# Mutating a minibinder against a DUF3853 family protein

The target is a DUF3853 family protein from Flavobacteriales.

Target sequence: MNEIDLNTPIWQLTVGQFMELQNRSTSEKKYEYGIKGLAKILGCSRTKAAEIKASGIIDEAIVQNGNIIVIDKEKALQLFGKK

Starting binder sequence: SMARRVRRLVEALRRKYGSKMSKRDLRVYRRKLRRVARDPDRLSAEEKEELVDAAEDVFDPVEDEAEEEGDIEAFEAIEYIFDYAFYQYLKALQ

Computed backbone of the complex, before any changes:
């Protein structure tokens, strides 16, 4: 049984468990994954997204777990300077 | 060693998801990967960005399938492949 307690803190989940929980929700996704996800949030190329991440400007929106980052969409847009 | 791991992951993905890969695009990607891995300091950021672009052509269809199937191992392998390409690209900007 792979049921996850909805009160589980996100930092205790594997990336796979987190993706499964988000996929089961009918609400709008609040997170994206990887540099591909960041590029989608910011509306730019993957290479530009990698530059923006490396600059540190959106670090507070990023959770890093192994090779896959998880990005808070609203926070990333706020930090990137959307007015 | 990072490039060796990338090559192993690419082969594993080809064995499982080869039907989702263009054979031509895979050949182009592997050629560019070899070039970057052999002499990374000789290539411009633009030339290294071509590795990112080639990886997109090969692995985006695979990543979509892996995500849909819940194949976390494949998804993580693809992220590692792109992280290597990003590392090389970002290093060239410095």
């Amino acid at each position: 049984m792979n049921e996850i307690d909805l009160n589980t803190p996100i930092w205790q989940l594997t990336v796979g468990q987190f993706m499964e929980l988000q996929n089961r929700s009918t609400s709008e996704k609040k997170y994206e994954y990887g540099i591909k996800g960041l590029a989608k949030i910011l509306g730019c190329s993957r290479t530009k997204a990698a530059e923006i991440k490396a600059s540190g400007i959106i670090d507070e929106a990023i959770v890093q777990n192994g090779n896959i980052i998880v990005i808070d969409k609203e926070k990333a847009l706020q930090l990137f300077g959307k007015k | 060693s990072m490039a060796r791991r990338v090559r192993r992951l690419v082969e594993a993905l080809r064995r499982k998801y080869g039907s989702k890969m263009s054979k031509r695009d895979l050949r182009v990607y592997r050629r560019k990967l070899r070039r970057v891995a052999r002499d990374p300091d000789r290539l411009s950021a633009e030339e290294k960005e071509e590795l990112v672009d080639a990886a997109e052509d090969v692995f985006d269809p695979v990543e979509d399938e892996a995500e849909e199937e819940g194949d976390i191992e494949a998804f993580e392998a693809i992220e590692y492949i792109f992280d290597y390409a990003f590392y090389q690209y970002l290093k060239a900007l410095q």

All complexes here are computed models, and the binding outcomes drawn from them are predictions rather than measurements.

Round 1. The starting design is the first reference. The mutation is D to H at position 60, in the binder's third helix, where D60 forms a salt bridge with target R46. The variant comes out far behind in the prediction. It cannot be placed reliably on the target, so its contacts are unknown. A likely reason is that the arginine needs a negative partner here, which the bulkier, mostly neutral histidine cannot supply.

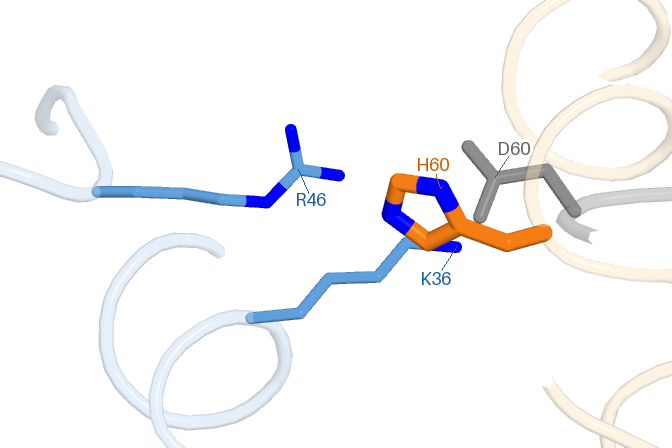
D to H at binder position 60, with the old side chain in gray, the new one in orange, and target K36 and R46 in blue. In every panel, a dashed line is a polar contact in that particular model; the description keeps to bonds found in a majority of the models.

Round 2. D to T at position 83 changes a residue of the binder's fourth helix that only grazes target N67. The prediction is about level with the reference. T83 grazes N67 too, while binder F82 loses its packing against target R46. Position 83 seems too peripheral for its charge to matter much.

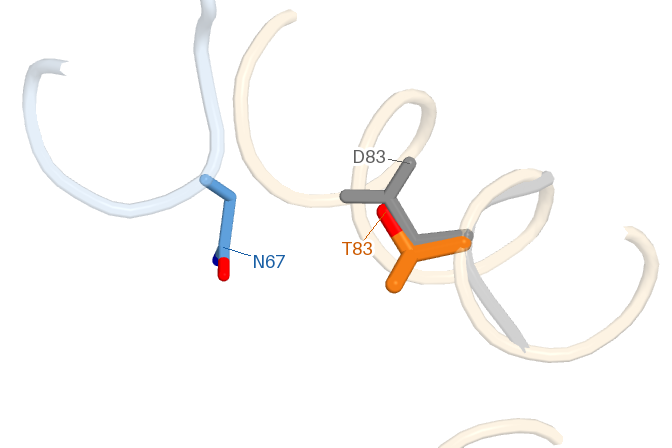
D to T at binder position 83, beside target N67.

Round 3. Y to I at position 89 replaces a fourth-helix tyrosine that lies against target T47 and E51 and hydrogen-bonds to the latter. Neither design pulls ahead in the prediction. I89 has no lasting target contact. Binder E49 loses its hydrogen bond to T47 and sits near the like-charged E51, binder V52 leaves T47, and binder E63 moves its salt bridge from target K36 to R46. The contacts do not explain why these losses cost so little.

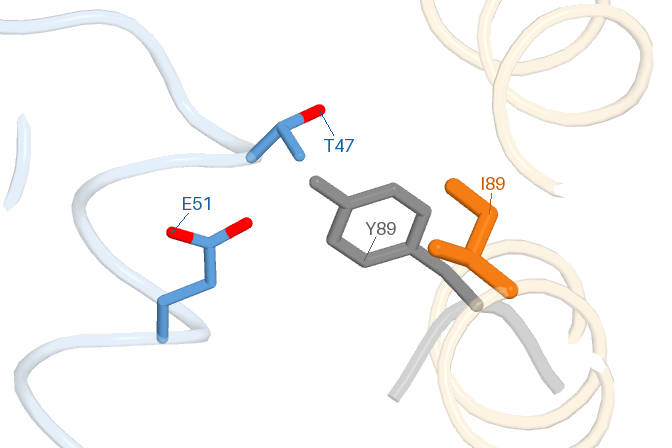
Y to I at binder position 89, with target T47 and E51.

Round 4. The mutation is E to Q at position 76, where the fourth helix rests on target I68. The predicted result is essentially unchanged. Q76 keeps that packing and adds a backbone hydrogen bond with target N67. Binder E63 again trades its bridge to target K36 for one to R46, and binder E67 approaches the like-charged target E32. The packing at position 76 apparently needs no charge.

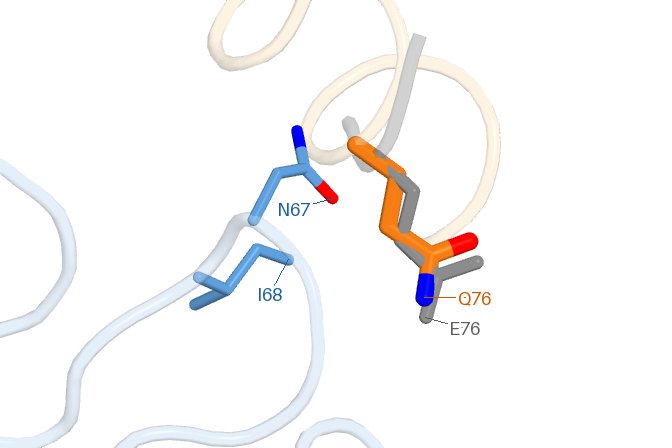
E to Q at binder position 76, near target N67 and I68.

Round 5. D to K at position 60 reverses the charge of the aspartate that pairs with target R46. In the prediction, this falls far behind the reference. No dependable bound arrangement emerges. Lysine would bring positive charge close to target R46 and K36, and together with the histidine result this suggests that the basic patch needs an acid at position 60.

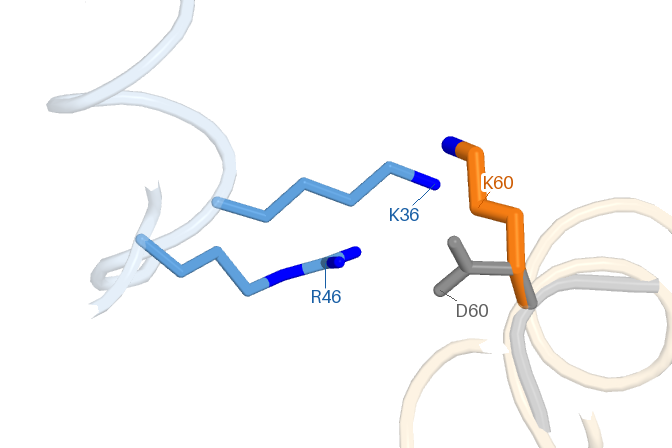
D to K at binder position 60, with the variant overlaid on the earlier design's pose beside target K36 and R46.

Round 6. F to D at position 86 puts a small acid in place of a fourth-helix ring that contacts target I35, R46 and A50. The variant roughly ties with the reference in the prediction. D86 only brushes I35 and R46. Binder D60 gains packing on target K36 and binder E67 on target Y33, while binder E63 loses its bridge to K36. Either the new contacts compensate, or phenylalanine contributes less than its packing suggests.

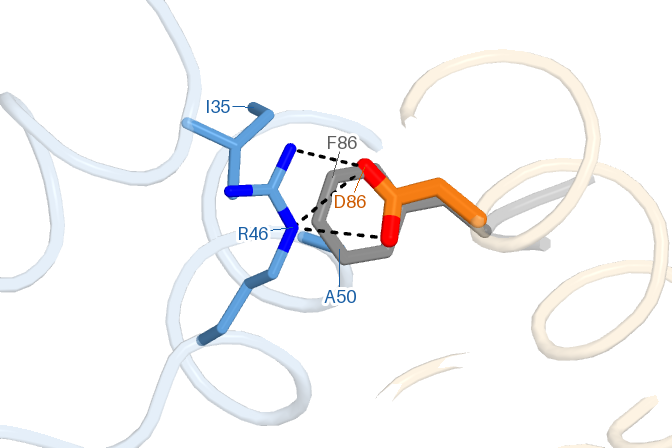
F to D at binder position 86, with target I35, R46 and A50.

Round 7. The mutation is E to H at position 56, in the third helix, where E56 lies along target R46 and forms a salt bridge with it. The prediction puts the variant far behind. There is no trustworthy pose to inspect. The imidazole ring may fit poorly beside the arginine, but this round alone cannot separate the effect of adding histidine from that of removing glutamate.

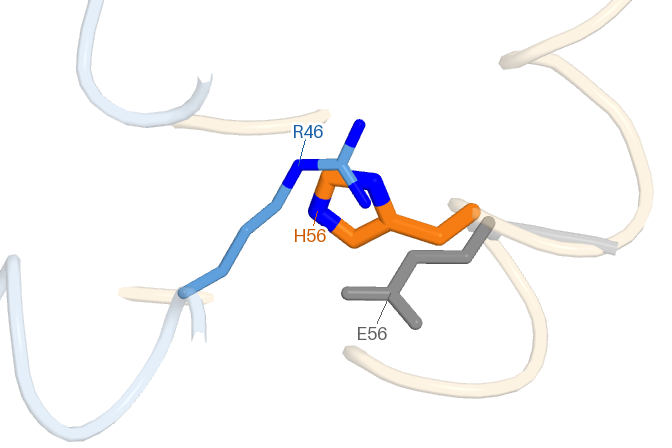
E to H at binder position 56, with the variant superimposed on the earlier design's pose next to target R46.

Round 8. F to Y at position 75 adds a hydroxyl to a fourth-helix ring nestled among target M19, Y33 and I68. The two designs come out about even in the prediction. Y75 only skims target V15 and Y33. Binder E79 also loses its packing on I68, as does binder F82 on target R46. The polar hydroxyl may unsettle the ring's fit, although the thinner contacts do not account for the even result.

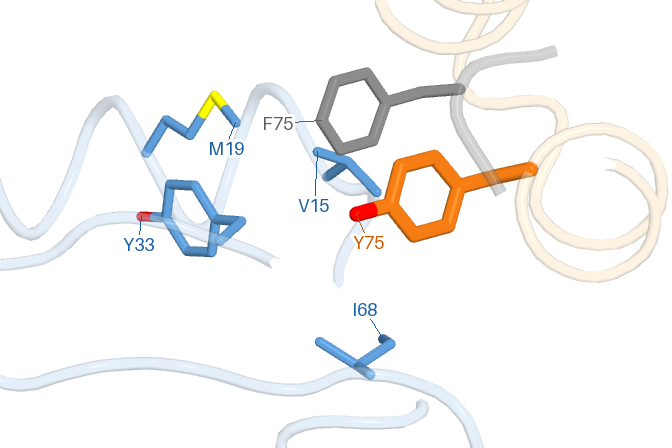
F to Y at binder position 75, among target V15, M19, Y33 and I68.

Round 9. I to H at position 72 alters the early part of the fourth helix, where isoleucine sits against target G16 and M19. The prediction hardly moves. H72 makes only glancing contact with target V15 and G16, so close hydrophobic packing here probably adds little.

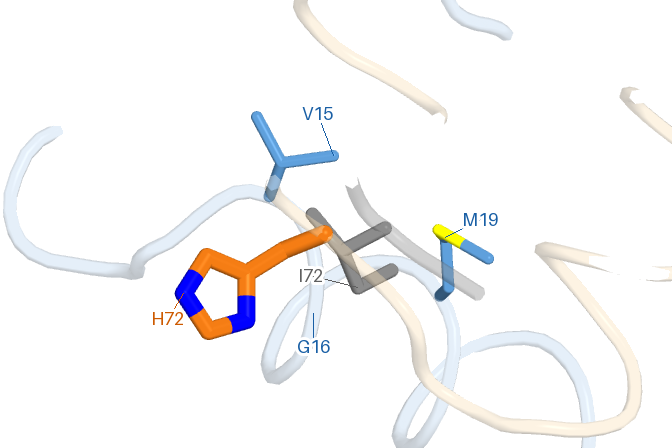
I to H at binder position 72, with target V15, G16 and M19.

Round 10. Y to F at position 80 removes the hydroxyl from a fourth-helix residue in faint contact with target N67. The variant finishes level in the prediction, and the starting design remains the reference. F80 settles more closely against N67, and binder E63 switches its salt bridge from target K36 to R46. Neither adjustment appears to matter much.

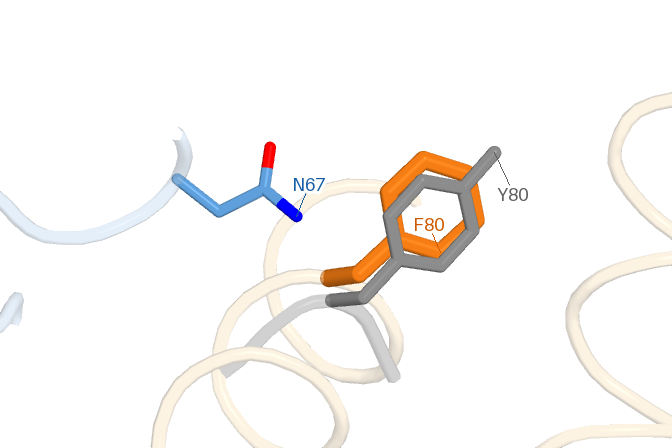
Y to F at binder position 80, next to target N67.

Round 11. The mutation is E to Q at position 79, a fourth-helix residue that leans on target I68. It comes out ahead in the prediction and is carried forward as the new reference. Q79 still packs against I68, while binder E63 loses its bridge to target K36 and binder F82 its packing on target R46. No new contact explains the gain. One possibility is that a neutral amide costs less than a carboxylate to shield from water beside a hydrophobic residue.

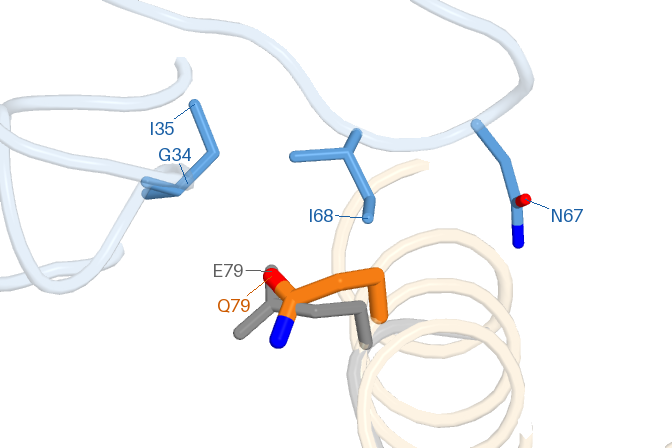
E to Q at binder position 79, with target G34, I35, N67 and I68.

Round 12. Two mutations enter together: E to G at position 56 and F to L at position 86. Binder E56 packs and forms a salt bridge with target R46, and binder F86 contacts target I35, R46 and A50. The pair comes out far ahead in the prediction, and both join Q79 in the reference. G56 scarcely reaches R46, while L86 fits against target I35, T47 and A50. Binder V52 now packs on R46, and binder D60 gains packing and a backbone hydrogen bond with target K36. Less bulk may let the helices seat more closely, but this round cannot assign the gain to either mutation.

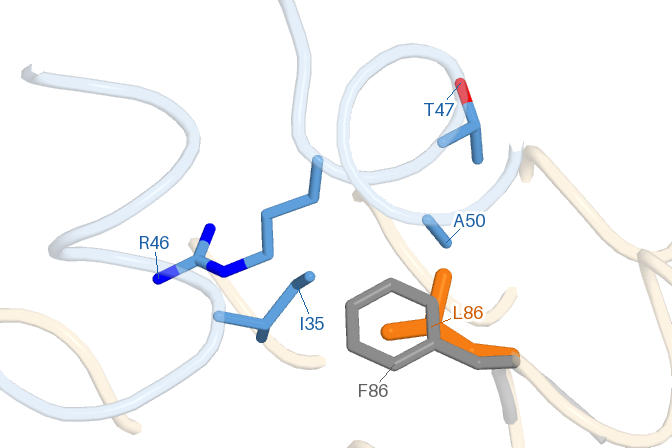
F to L at binder position 86, with the old binder overlaid on the new pose beside target I35, R46, T47 and A50.

Round 13. Y to H at position 89 replaces the tyrosine that rests on target T47 and E51 and hydrogen-bonds to E51. The variant lands behind in the prediction and is dropped. H89 keeps the T47 packing but loses both interactions with E51. That loss is at best a partial explanation, since isoleucine gives up these contacts without penalty in round 3. Tyrosine may matter more in the current reference, or the polar histidine may suit the site less than a hydrophobic residue does.

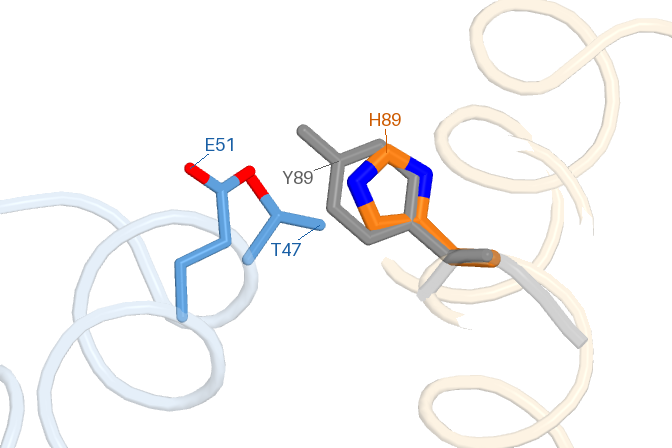
Y to H at binder position 89, with target T47 and E51.

Round 14. G to E at position 56 restores the original glutamate where glycine makes only marginal contact with target R46. The prediction is about the same, so the reference keeps G56. E56 recovers its packing and salt bridge with R46, and binder E67 gains a backbone hydrogen bond with target N23. Because the advantage from round 12 survives, leucine at position 86 is its likely source. The bridge from position 56 also looks dispensable here, which points to histidine itself as the trouble in round 7.

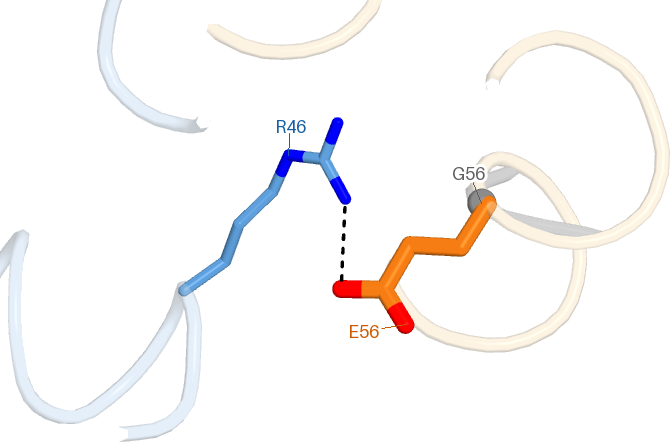
G to E at binder position 56, beside target R46.

Round 15. I to V at position 72 shortens a side chain that, in this reference, packs against target G16. The variant keeps pace in the prediction. V72 lightly touches target G16, M19 and I68. As with histidine in round 9, looser contact carries no evident cost, suggesting a tolerant edge of the interface.

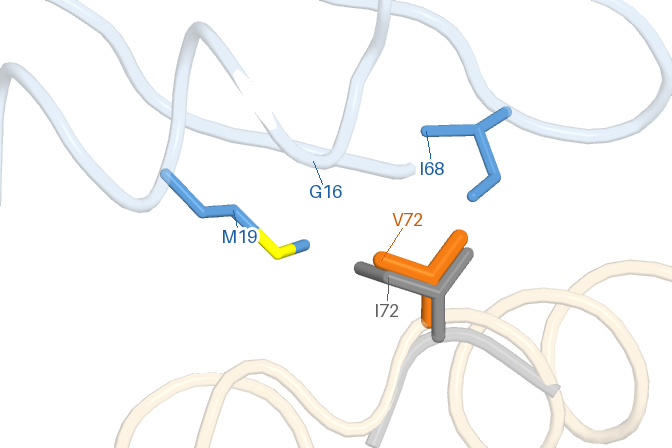
I to V at binder position 72, near target G16, M19 and I68.

Round 16. This round combines E to K at position 67 with E to R at position 69, both in the third helix. Binder E67 bridges to target K29 but lies near the like-charged target E32, and binder E69 has no persistent target contact. The prediction shows no real difference. K67 now sits near the positive K29, and R69 stays unengaged. Binder D60 loses its packing and backbone hydrogen bond with target K36, and binder F75 leaves target M19. With both charges nearby, position 67 may simply exchange one repulsion for another.

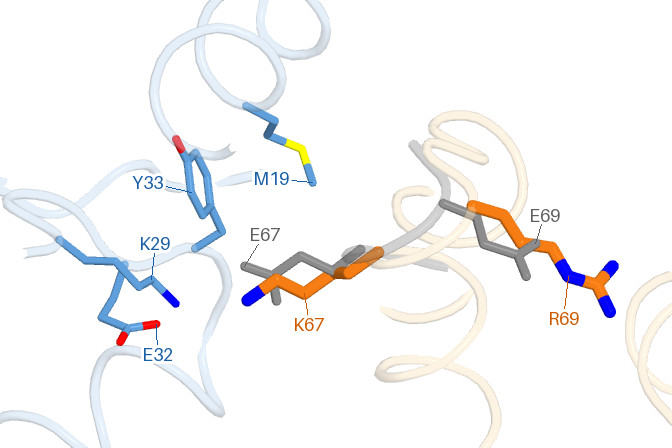
E to K at binder position 67 and E to R at position 69, with target M19, K29, E32 and Y33.

Round 17. The mutation is F to P at position 82, within the fourth helix, where the reference's ring lies against target I35 and R46. The variant trails far behind in the prediction. Its placement on the target is too uncertain to read contacts from. Proline lacks the backbone amide hydrogen that a helix relies on, so it probably distorts the helix as well as removing the ring's packing.

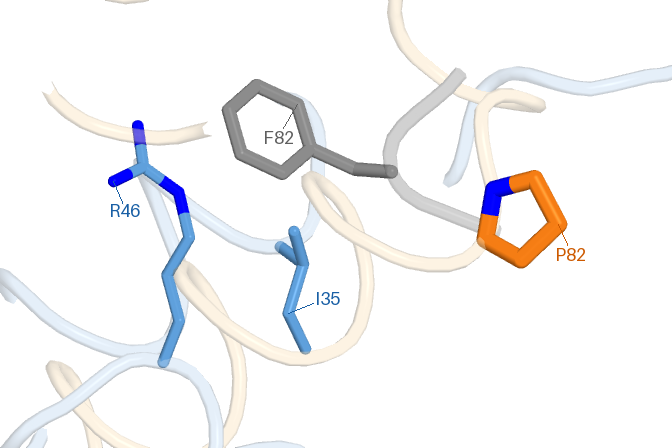
F to P at binder position 82, with the variant laid over the earlier design's pose near target I35 and R46.

Round 18. E to K at position 67 is made alone, replacing the glutamate that pairs with target K29 and sits close to target E32. It draws level in the prediction and is not kept. K67 forms a salt bridge with E32 and packs against target M19 and Y33, but lies near the like-charged K29. Binder D60 loses its backbone hydrogen bond with target K36, and binder F75 its contact with M19. The gains and losses plausibly cancel.

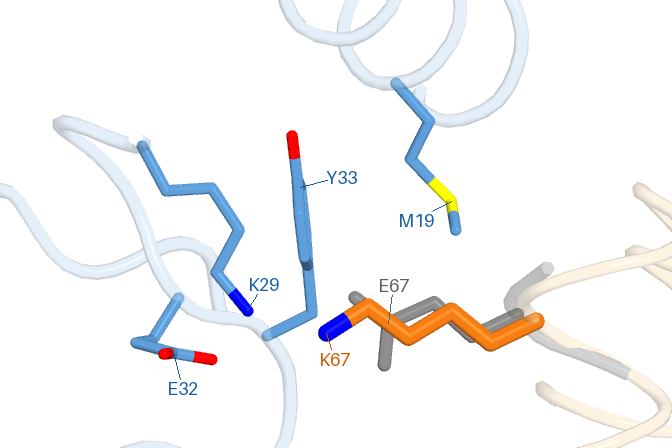
E to K at binder position 67, among target M19, K29, E32 and Y33.

Round 19. F to Y at position 82 is paired with L to F at position 86. Binder F82 rests on target I35 and R46, and binder L86 on target I35, T47 and A50. Together they come out far behind in the prediction. Y82 only grazes target K36 and R46, while F86 returns to I35, R46 and A50. Binder V52 loses R46 and binder D60 loses its backbone hydrogen bond with K36, although binder E63 regains its bridge to K36. Undoing the leucine probably accounts for much of the drop, and the tyrosine's own share is unknown.

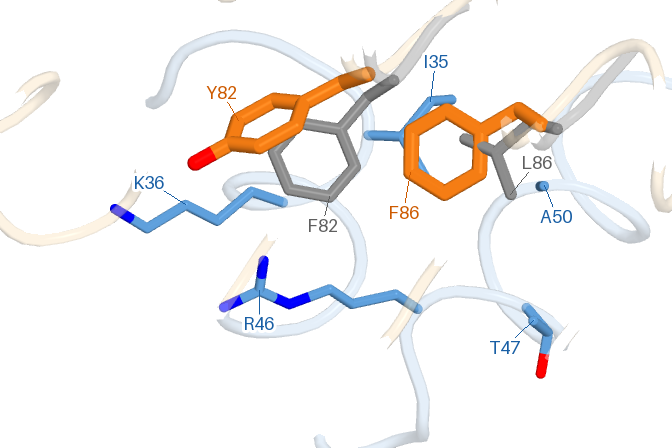
F to Y at binder position 82 and L to F at position 86, with target I35, K36, R46, T47 and A50.

The best design overall is the reference from round 12, carrying E to G at position 56, E to Q at position 79 and F to L at position 86. It comes out far ahead of the start in the prediction, and its interface is modeled with confidence.

Final binder sequence: SMARRVRRLVEALRRKYGSKMSKRDLRVYRRKLRRVARDPDRLSAEEKEELVDAAGDVFDPVEDEAEEEGDIEAFEAIQYIFDYALYQYLKALQ

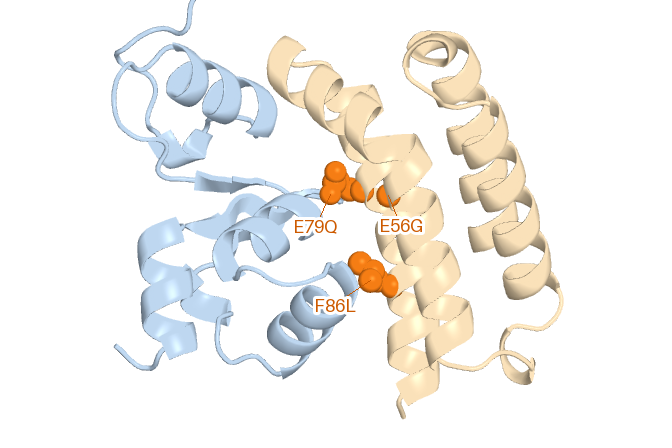
The final complex, with the target in pale blue, the binder in pale orange, and side chains that differ from the start as orange spheres.

The predictions favor a binder that meets the target's basic patch with an acid and the neighboring hydrophobic surface with well-fitted, uncharged side chains. In the third helix, the clearest preference is for D60, which bridges to both target K36 and R46 in the final model. In the fourth helix, they favor leucine over phenylalanine at position 86, against target I35, T47 and A50, and glutamine over glutamate at position 79, beside target N67 and I68. They also support keeping F82 in an unbroken helix against target I35 and R46, and Y89 against target T47 and E51, although isoleucine at 89 is tolerated in the starting design.

Binder positions 67, 69, 72, 75, 76, 80 and 83 accept the substitutions tried with little predicted effect, and position 56 takes either glycine or glutamate, so an extra salt bridge or hydrogen bond does not by itself improve predicted binding. The changes to avoid, by these predictions, are histidine or lysine at 60, histidine at 56 or 89, proline at 82, and tyrosine at 82 combined with phenylalanine at 86.